# Nanobody design against a Planctomycetes response regulator receiver domain

The target is a response regulator receiver domain protein from Planctomycetes bacterium Pan216.

Target sequence: MSHWILVVDHQPRSRHLLREELERDFHVVAPESGRAARRLLEDMIFDLAIIDMRLPDVNVPEWLDDIGDHTAFFALADEGELVSASHILLDALHYGAERVFEKNVPAHYILDSVRAYFESDCFADRQACRKVPMRFVQKHAACV

Starting nanobody, numbered sequentially along the chain: EVQLVESGGGLVQAGGSLRLSCVASGITHELYAMAWYRQPPGNERDWVATITDKGTRYADSVKGRFTVSRDNAKNTLYLQMNSLEPEDTATYYCWDLERDIWGQGTLVTVSS

The predicted pose of the binder on its target:
Amino acid sequence: MSHWILVVDHQPRSRHLLREELERDFHVVAPESGRAARRLLEDMIFDLAIIDMRLPDVNVPEWLDDIGDHTAFFALADEGELVSASHILLDALHYGAERVFEKNVPAHYILDSVRAYFESDCFADRQACRKVPMRFVQKHAACV
Amino acid sequence: EVQLVESGGGLVQAGGSLRLSCVASGITHELYAMAWYRQPPGNERDWVATITDKGTRYADSVKGRFTVSRDNAKNTLYLQMNSLEPEDTATYYCWDLERDIWGQGTLVTVSS
């Protein structure tokens, strides 16, 4: 049974490398924009999202606050002009990221981390509860 | 630039079948993730199905009745709809999930 992963990264080269690495094992949807990614989470269920903390068309911290604990995510960040990658990734952990990565790590390292996450107790606990897309969430109903 | 055009809609009696097509113009080998949505009259668009290179996933309301397939040579996505019911009446759209491009839709009407 293959899991569904949303990859949100506006930079084509890094997005394609990560997609190619992950799609051998998993269903991957890799939208070109943050707006498309937001719509996808409203309408579809993903087992994991991998989100670049800096997108040109979405305020990612505000979006992550809206997501809350609905969808598990890993965060990626590059060094910023005003804020270091380390600070950005610490913020992502505060918003509930399961794991964080500097964006320049090899894609196979992220793949190994994805495999480990799907075998973790944390993932198993989430699978027991969540069954609906975000647009149907009126209250966090029991998942069974 | 990719453009999507749906076709194959029409009037069908309950219990019947239809096959919808979505033809993509432009770059063919980059259509990795596509979806079908439908908009019933007076309602919002609802997700129907998603296809990736790895497989498909369906909304519970259509599982077992609808099948998505793709013909890469023709740059075409299909939706086979069987055992149609009046609640399946809607305008059906295809969506290129990664480029965020929608087709213009094809109307399916299922009569009692």
């Amino acid at each position: 049974m293959s899991h569904w992963i949303l990859v949100v990264d506006h930079q084509p080269r890094s997005r394609h490398l990560l997609r190619e690495e992950l799609e051998r094992d998993f269903h991957v949807v890799a939208p070109e924009s943050g707006r498309a990614a937001r719509r996808l989470l409203e309408d579809m269920i993903f087992d994991l999202a991998i989100i670049d903390m800096r997108l040109p068309d979405v305020n990612v911290p505000e979006w992550l606050d809206d997501i809350g604990d609905h969808t598990a995510f890993f965060a990626l960040a590059d060094e910023g002009e005003l804020v270091s990658a380390s600070h950005i990734l610490l913020d992502a952990l505060h918003y509930g990221a399961e794991r964080v990565f500097e964006k320049n790590v090899p894609a196979h390292y992220i793949l190994d981390s994805v495999r480990a996450y799907f075998e973790s107790d944390c993932f198993a606990d989430r699978q027991a509860c969540r069954k609906v897309p975000m647009r149907f969430v009126q209250k966090h109903a029991a998942c069974v | 630039e990719v453009q999507l055009v749906e076709s194959g809609g029409g009037l069908v009696q309950a219990g019947g079948s239809l096959r919808l097509s979505c033809v993509a113009s432009g770059i063919t080998h980059e259509l990795y993730a596509m979806a079908w949505y439908r908009q019933p009259p007076g309602n919002e668009r609802d997700w129907v199905a998603t296809i990736t290179d790895k497989g498909t996933r369906y909304a519970d309301s259509v599982k077992g009745r609808f099948t998505v397939s793709r013909d890469n040579a023709k740059n075409t996505l299909y939706l086979q709809m069987n055992s149609l019911e009046p609640e399946d009446t809607a305008t059906y759209y295809c969506w290129d999930l990664e480029r965020d491009i929608w087709g213009q839709g094809t109307l399916v009407t299922v009569s009692s």

All structures and binding effects described here are computed predictions, not measurements.

## CDR2 near the target's W4 and E23

Step 1, R57P, gives a large predicted loss. In the baseline, the binder's R57 lies against target W4 and hydrogen bonds to the backbone of target I45. Proline cannot supply that side-chain bond and also constrains the backbone, which may explain why the variant has no reliable pose.

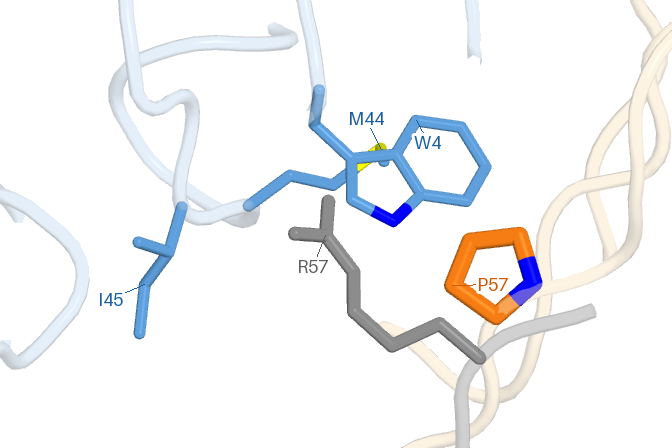
R57P beside target W4, M44 and I45, with the old side chain gray, the new one orange and target residues blue. Dashes in these pictures mark polar contacts in a single prediction; the text follows the consensus of the predictions, so the two can differ.

Step 2, D53S/R99K, is expected to help and becomes the baseline. The binder's D53 sat close to target E23, acid against acid, whereas serine hydrogen bonds to it. In CDR3, K99 only grazes target E32, as arginine did, and framework Y37 loses its hydrogen bond to target D43. Relief of the repulsion is the likeliest benefit, though neither mutation is tested alone.

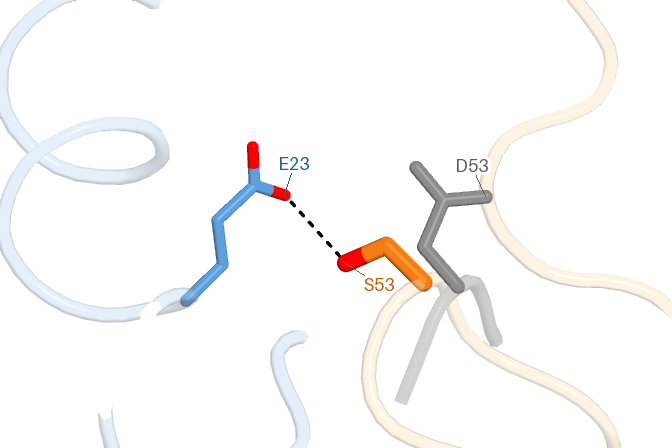
D53S next to target E23.

## The hydrophobic surface around the target's V29

Step 3, L97N, is predicted to destabilize the complex severely. The CDR3 leucine rests on target V29, L40 and M44. The variant cannot be placed with confidence, probably because a polar amide is a poor partner for this nonpolar patch.

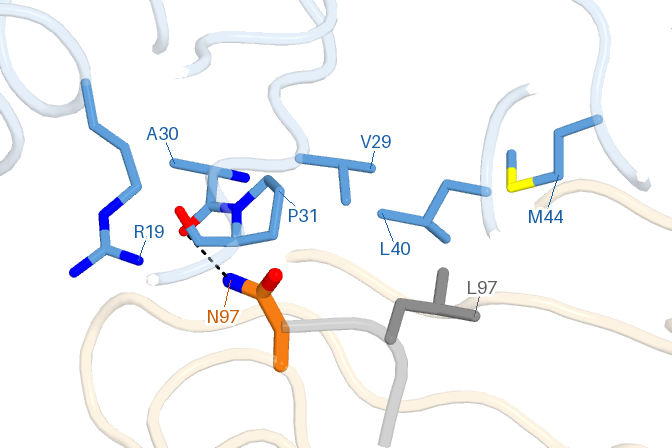
L97N among target V29, L40 and M44.

In step 4, T52K/D100S is expected to reduce affinity sharply. The binder's T52 touches target W4 and hydrogen bonds to H27, while its D100 contacts target A36 and forms a salt bridge with R39. No dependable pose emerges. Lysine may crowd the W4 surface and serine gives up the charge pairing, so either could be responsible.

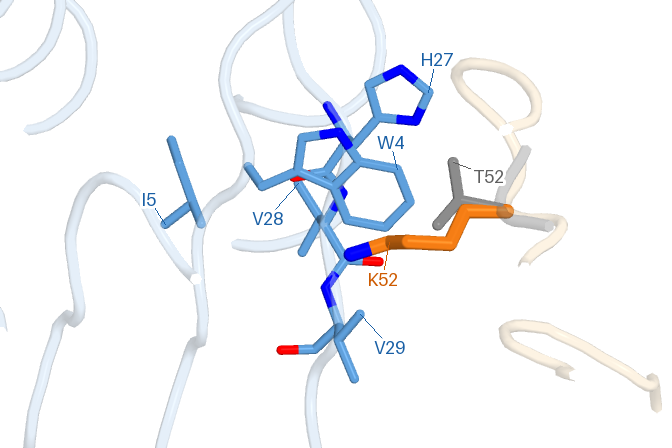
T52K, overlaid on the earlier pose, near target W4, H27 and V29.

Step 5, A33K/T50Y, brings a large predicted loss. The binder's A33 in CDR1 meets target V29, and its T50 meets target W4 and M44. Both replacements are much bigger, and one brings charge to a nonpolar contact. Crowding could explain why the binding mode becomes uncertain.

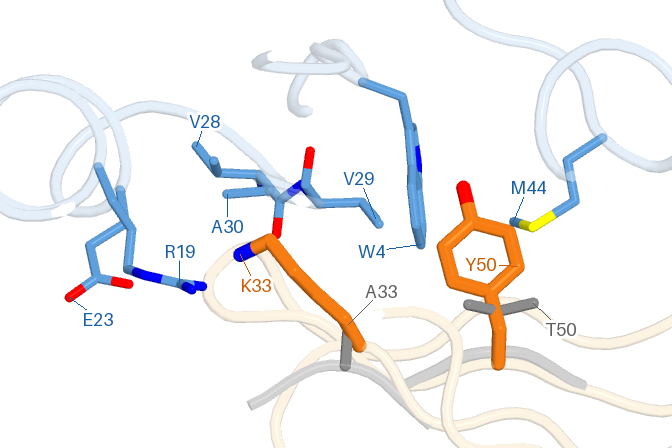
A33K/T50Y, overlaid on the earlier pose, near target W4, V29 and M44.

## CDR2 and CDR3 along the target's H27 to E32

Step 6, K54T/L97F, yields a predicted gain, and both mutations are carried forward. The binder's K54 stretched across target S2, D25, F26 and H27 and bonded to the backbone of R24. The shorter T54 sits against target E23 and hydrogen bonds to H27 through both backbone and side chain. F97 keeps target V29 and L40 and trades M44 for P31.

Elsewhere, binder Y37 regains its bond to target D43 and touches R39, and binder W47 reaches D43. Binder Y32, A33 and T50 lose contact with target R19, V29 and W4, respectively. Better pairing with H27 is a plausible benefit, but the credit cannot be divided.

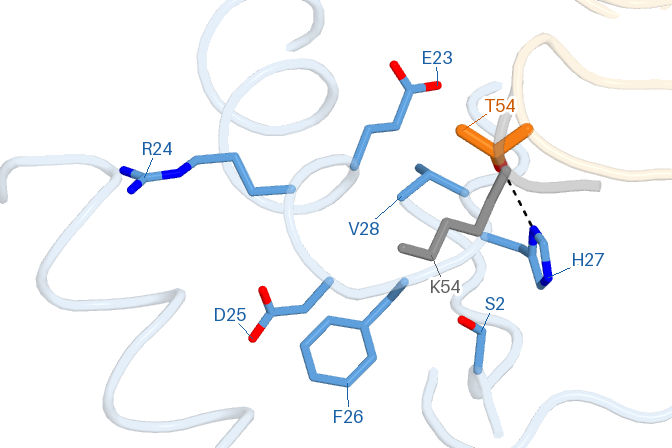
K54T beside target E23, D25, F26 and H27.

Step 7, G55L/E98K, is expected to hurt badly. The binder's G55 only brushes target W4 and H27. Its E98 hydrogen bonds to target H16 and pairs backbone to backbone with E32. The variant lacks a trustworthy pose. Lysine would face the target's positive R15 and R19, and leucine may not suit a turn built on glycine.

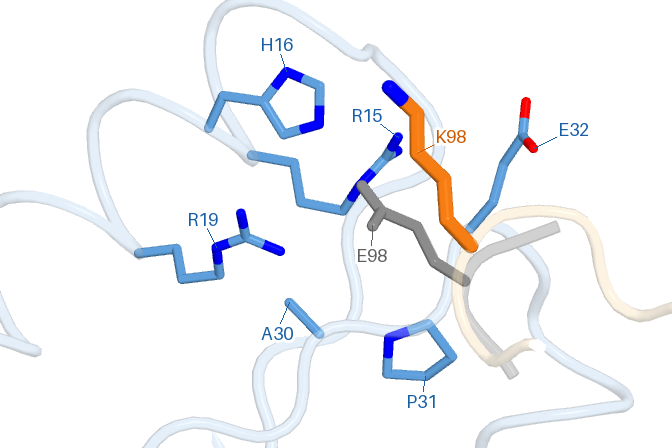
E98K, overlaid on the earlier pose, near target R15, H16, R19 and E32.

For step 8, R57F/E98D, the predicted loss is large. The binder's F57 still covers target W4 and M44 but cannot bond to the I45 backbone. Its D98 keeps the backbone pairing with target E32, but loses H16 and brings its charge close to E32's own. Hydrophobic contact at 57 apparently cannot make up for the combined polar losses.

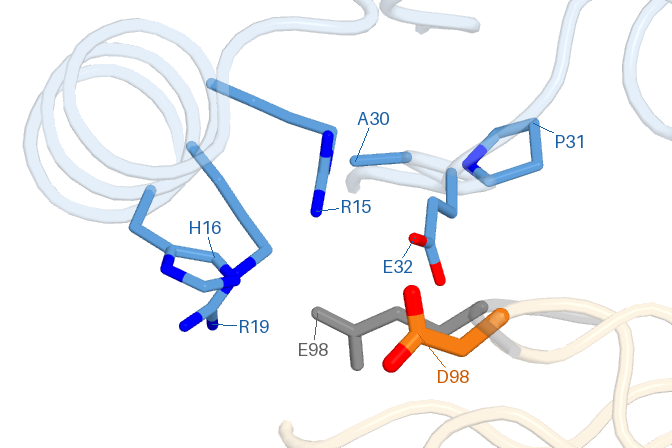
E98D among target R15, H16 and E32.

Step 9, T52L/S53T, is expected to reduce affinity. The binder's T52 only skims target W4, V28 and V29, while leucine presses on these and H27. T53, however, loses the hydrogen bond that serine made to target E23. The added packing may not repay that loss, or may itself be crowding.

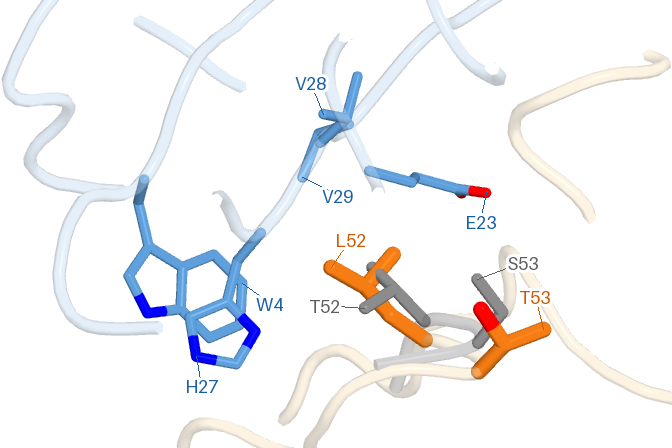
T52L/S53T near target W4, E23, H27 and V29.

## CDR3 between the target's R15 and L40

Step 10, F97I, is predicted to stabilize the complex and becomes the baseline. Isoleucine keeps target V29 and L40 and gives up P31. Binder Y32 returns to target R19, and binder E98 now lies against target R15, although K99 also approaches that positive charge. The smaller, branched side chain seems to cover the patch while letting its neighbors settle.

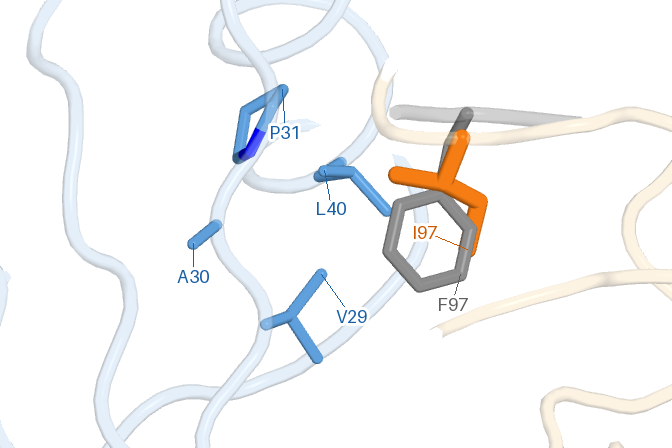
F97I against target V29, P31 and L40.

With T52R/D100L in step 11, the predicted loss is large. The binder's T52 rests on target W4, and its D100 now forms a salt bridge with target R35 while touching A36. No convincing pose results. Leucine removes that bridge, and arginine repeats the long, positive side chain tried at 52 in step 4.

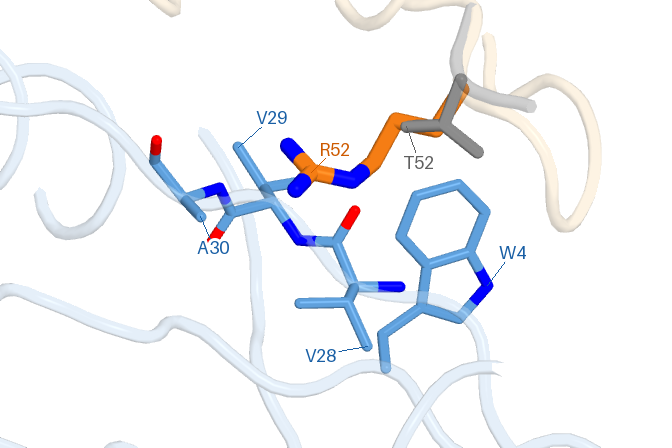
T52R, overlaid on the earlier pose, near target W4, V28 and V29.

Step 12, E98D/D100A, leaves predicted affinity about the same and is not adopted. The binder's D98 loses the salt bridge to target R15 and the bond to H16, but retains the backbone pairing with E32. A100 gives up the bridge to target R35. In possible compensation, binder E44 pairs with target R135, and binder K99 moves away from target R15 and onto E32.

These CDR3 salt bridges therefore appear dispensable. In hindsight, that casts suspicion on the mutations at 52 in steps 4 and 11, and on R57F in step 8.

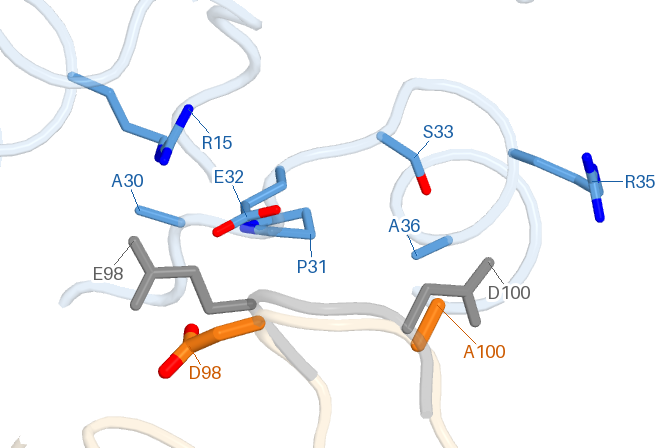
E98D/D100A near target R15, E32, R35 and A36.

## CDR1 beside the target's R19

Step 13, Y32E, is predicted to be roughly neutral, so the baseline stands. The binder's tyrosine lies on target R19 and A30. Glutamate forms a salt bridge with R19 but leaves A30 and comes near target E23, so attraction and repulsion may cancel.

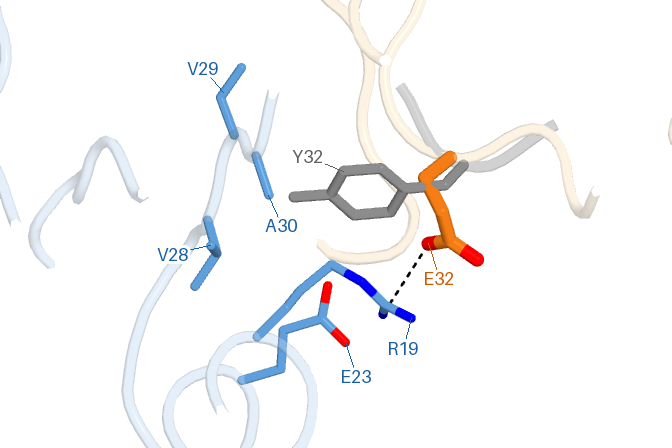
Y32E near target R19, E23 and A30.

Step 14, Y32N/T52A, also makes little predicted difference and is set aside. The binder's N32 touches and hydrogen bonds to target R19, A52 still reaches target W4, and A33 regains target V29. Position 32 seems permissive, and a small side chain at 52 seems sufficient.

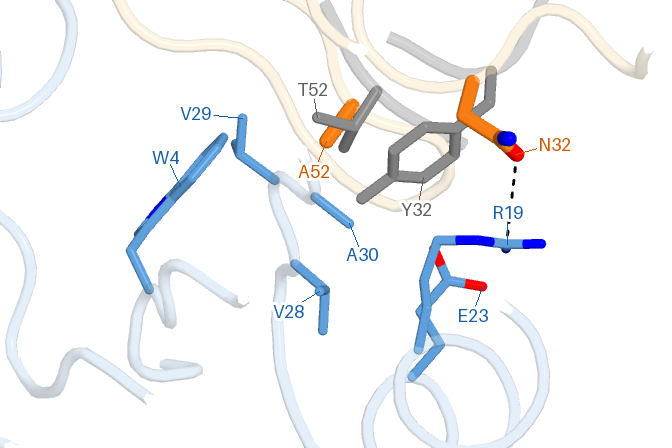
Y32N/T52A near target W4, R19 and V29.

## The CDR2 turn and CDR3 contacts

Step 15, G55Y/I97L, is expected to hurt severely, and the pose is unresolved. The binder's I97 covers target V29 and L40, as leucine did in the starting design. That makes tyrosine the stronger suspect, since it replaces a glycine lying just off target W4 and H27.

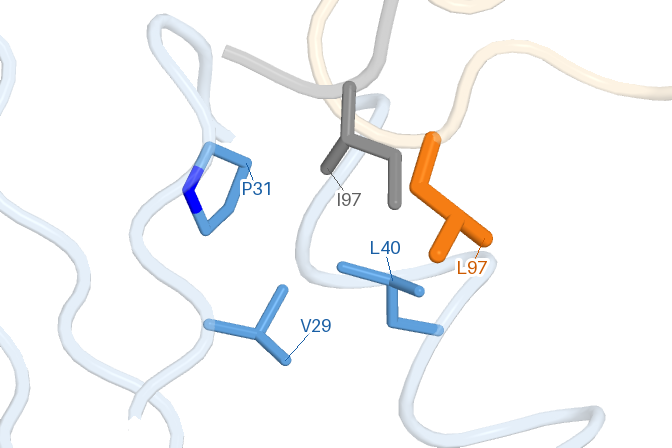
I97L beside target V29, P31 and L40.

Step 16, R57S/E98N, is predicted to destabilize the complex greatly. Serine is probably too short to reproduce binder R57's contacts with target W4, M44 and the I45 backbone. Asparagine removes the charge that binder E98 paired with target R15. Without a credible pose, the two effects cannot be separated.

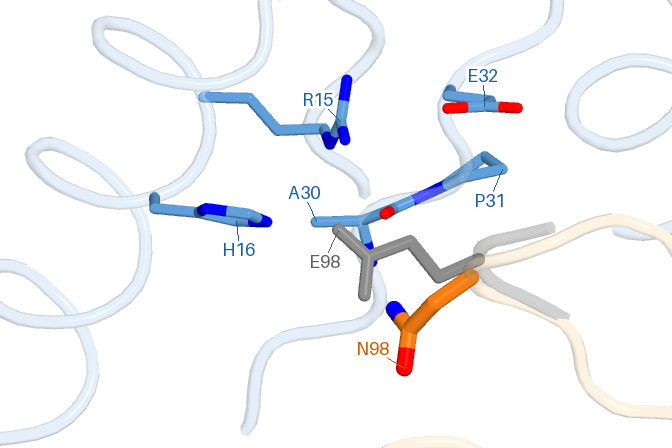
E98N, overlaid on the earlier pose, near target R15, H16 and E32.

Step 17, G55N/D100N, produces a large predicted loss. The binder's N55 gains packing on target W4 and H27 and a hydrogen bond to H27, but neighboring T54 loses its backbone bond to that histidine. N100 exchanges target R35 and A36 for a hydrogen bond to E32. Since alanine was tolerated at 100 in step 12, a disturbed CDR2 turn is the likelier cause.

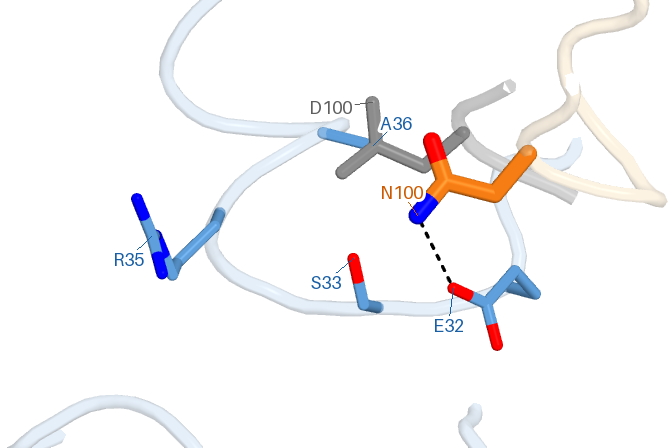
D100N near target E32, R35 and A36.

## The resulting interface

The best design comes from step 10 and carries D53S/K54T/L97I/R99K. It has a confidently modelled interface and a large predicted gain over the start.

Final nanobody: EVQLVESGGGLVQAGGSLRLSCVASGITHELYAMAWYRQPPGNERDWVATITSTGTRYADSVKGRFTVSRDNAKNTLYLQMNSLEPEDTATYYCWDIEKDIWGQGTLVTVSS

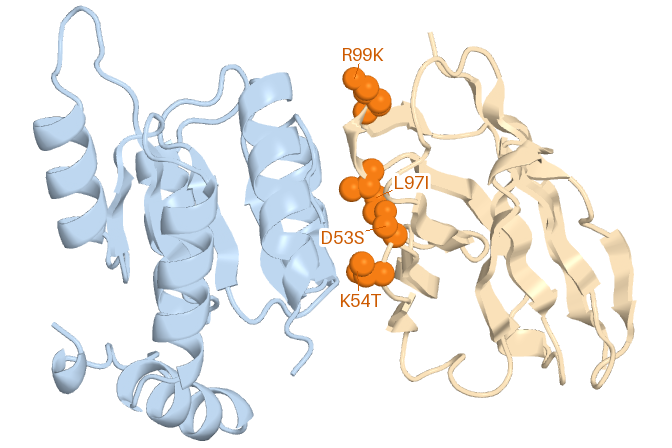
The final complex, with the target pale blue, the binder pale orange and side chains that differ from the start as orange spheres.

The predictions favor a hydrophobic residue at binder position 97, on target V29 and L40, with isoleucine ahead of phenylalanine and asparagine strongly disfavored. Around it, binder W95, W47 and Y37 cover the target from A36 to M44, though they were never varied.

In CDR2, they favor R57, which combines packing on target W4 and M44 with a bond to the I45 backbone. They also favor small hydroxyl side chains at 53 and 54, near target E23 and H27, a small residue at 52 and glycine at 55. The evidence for these last four positions comes from paired mutations.

Binder positions 32, 98 and 100 allow some latitude. The best design places acids at 98 and 100, facing target R15 and R35, but the backbone pairing of 98 with target E32 may matter more than either salt bridge. The predictions argue against acids near target E23, and every variant with lysine at binder position 98, or added bulk at 33, 50, 52 or 55, is expected to bind more weakly.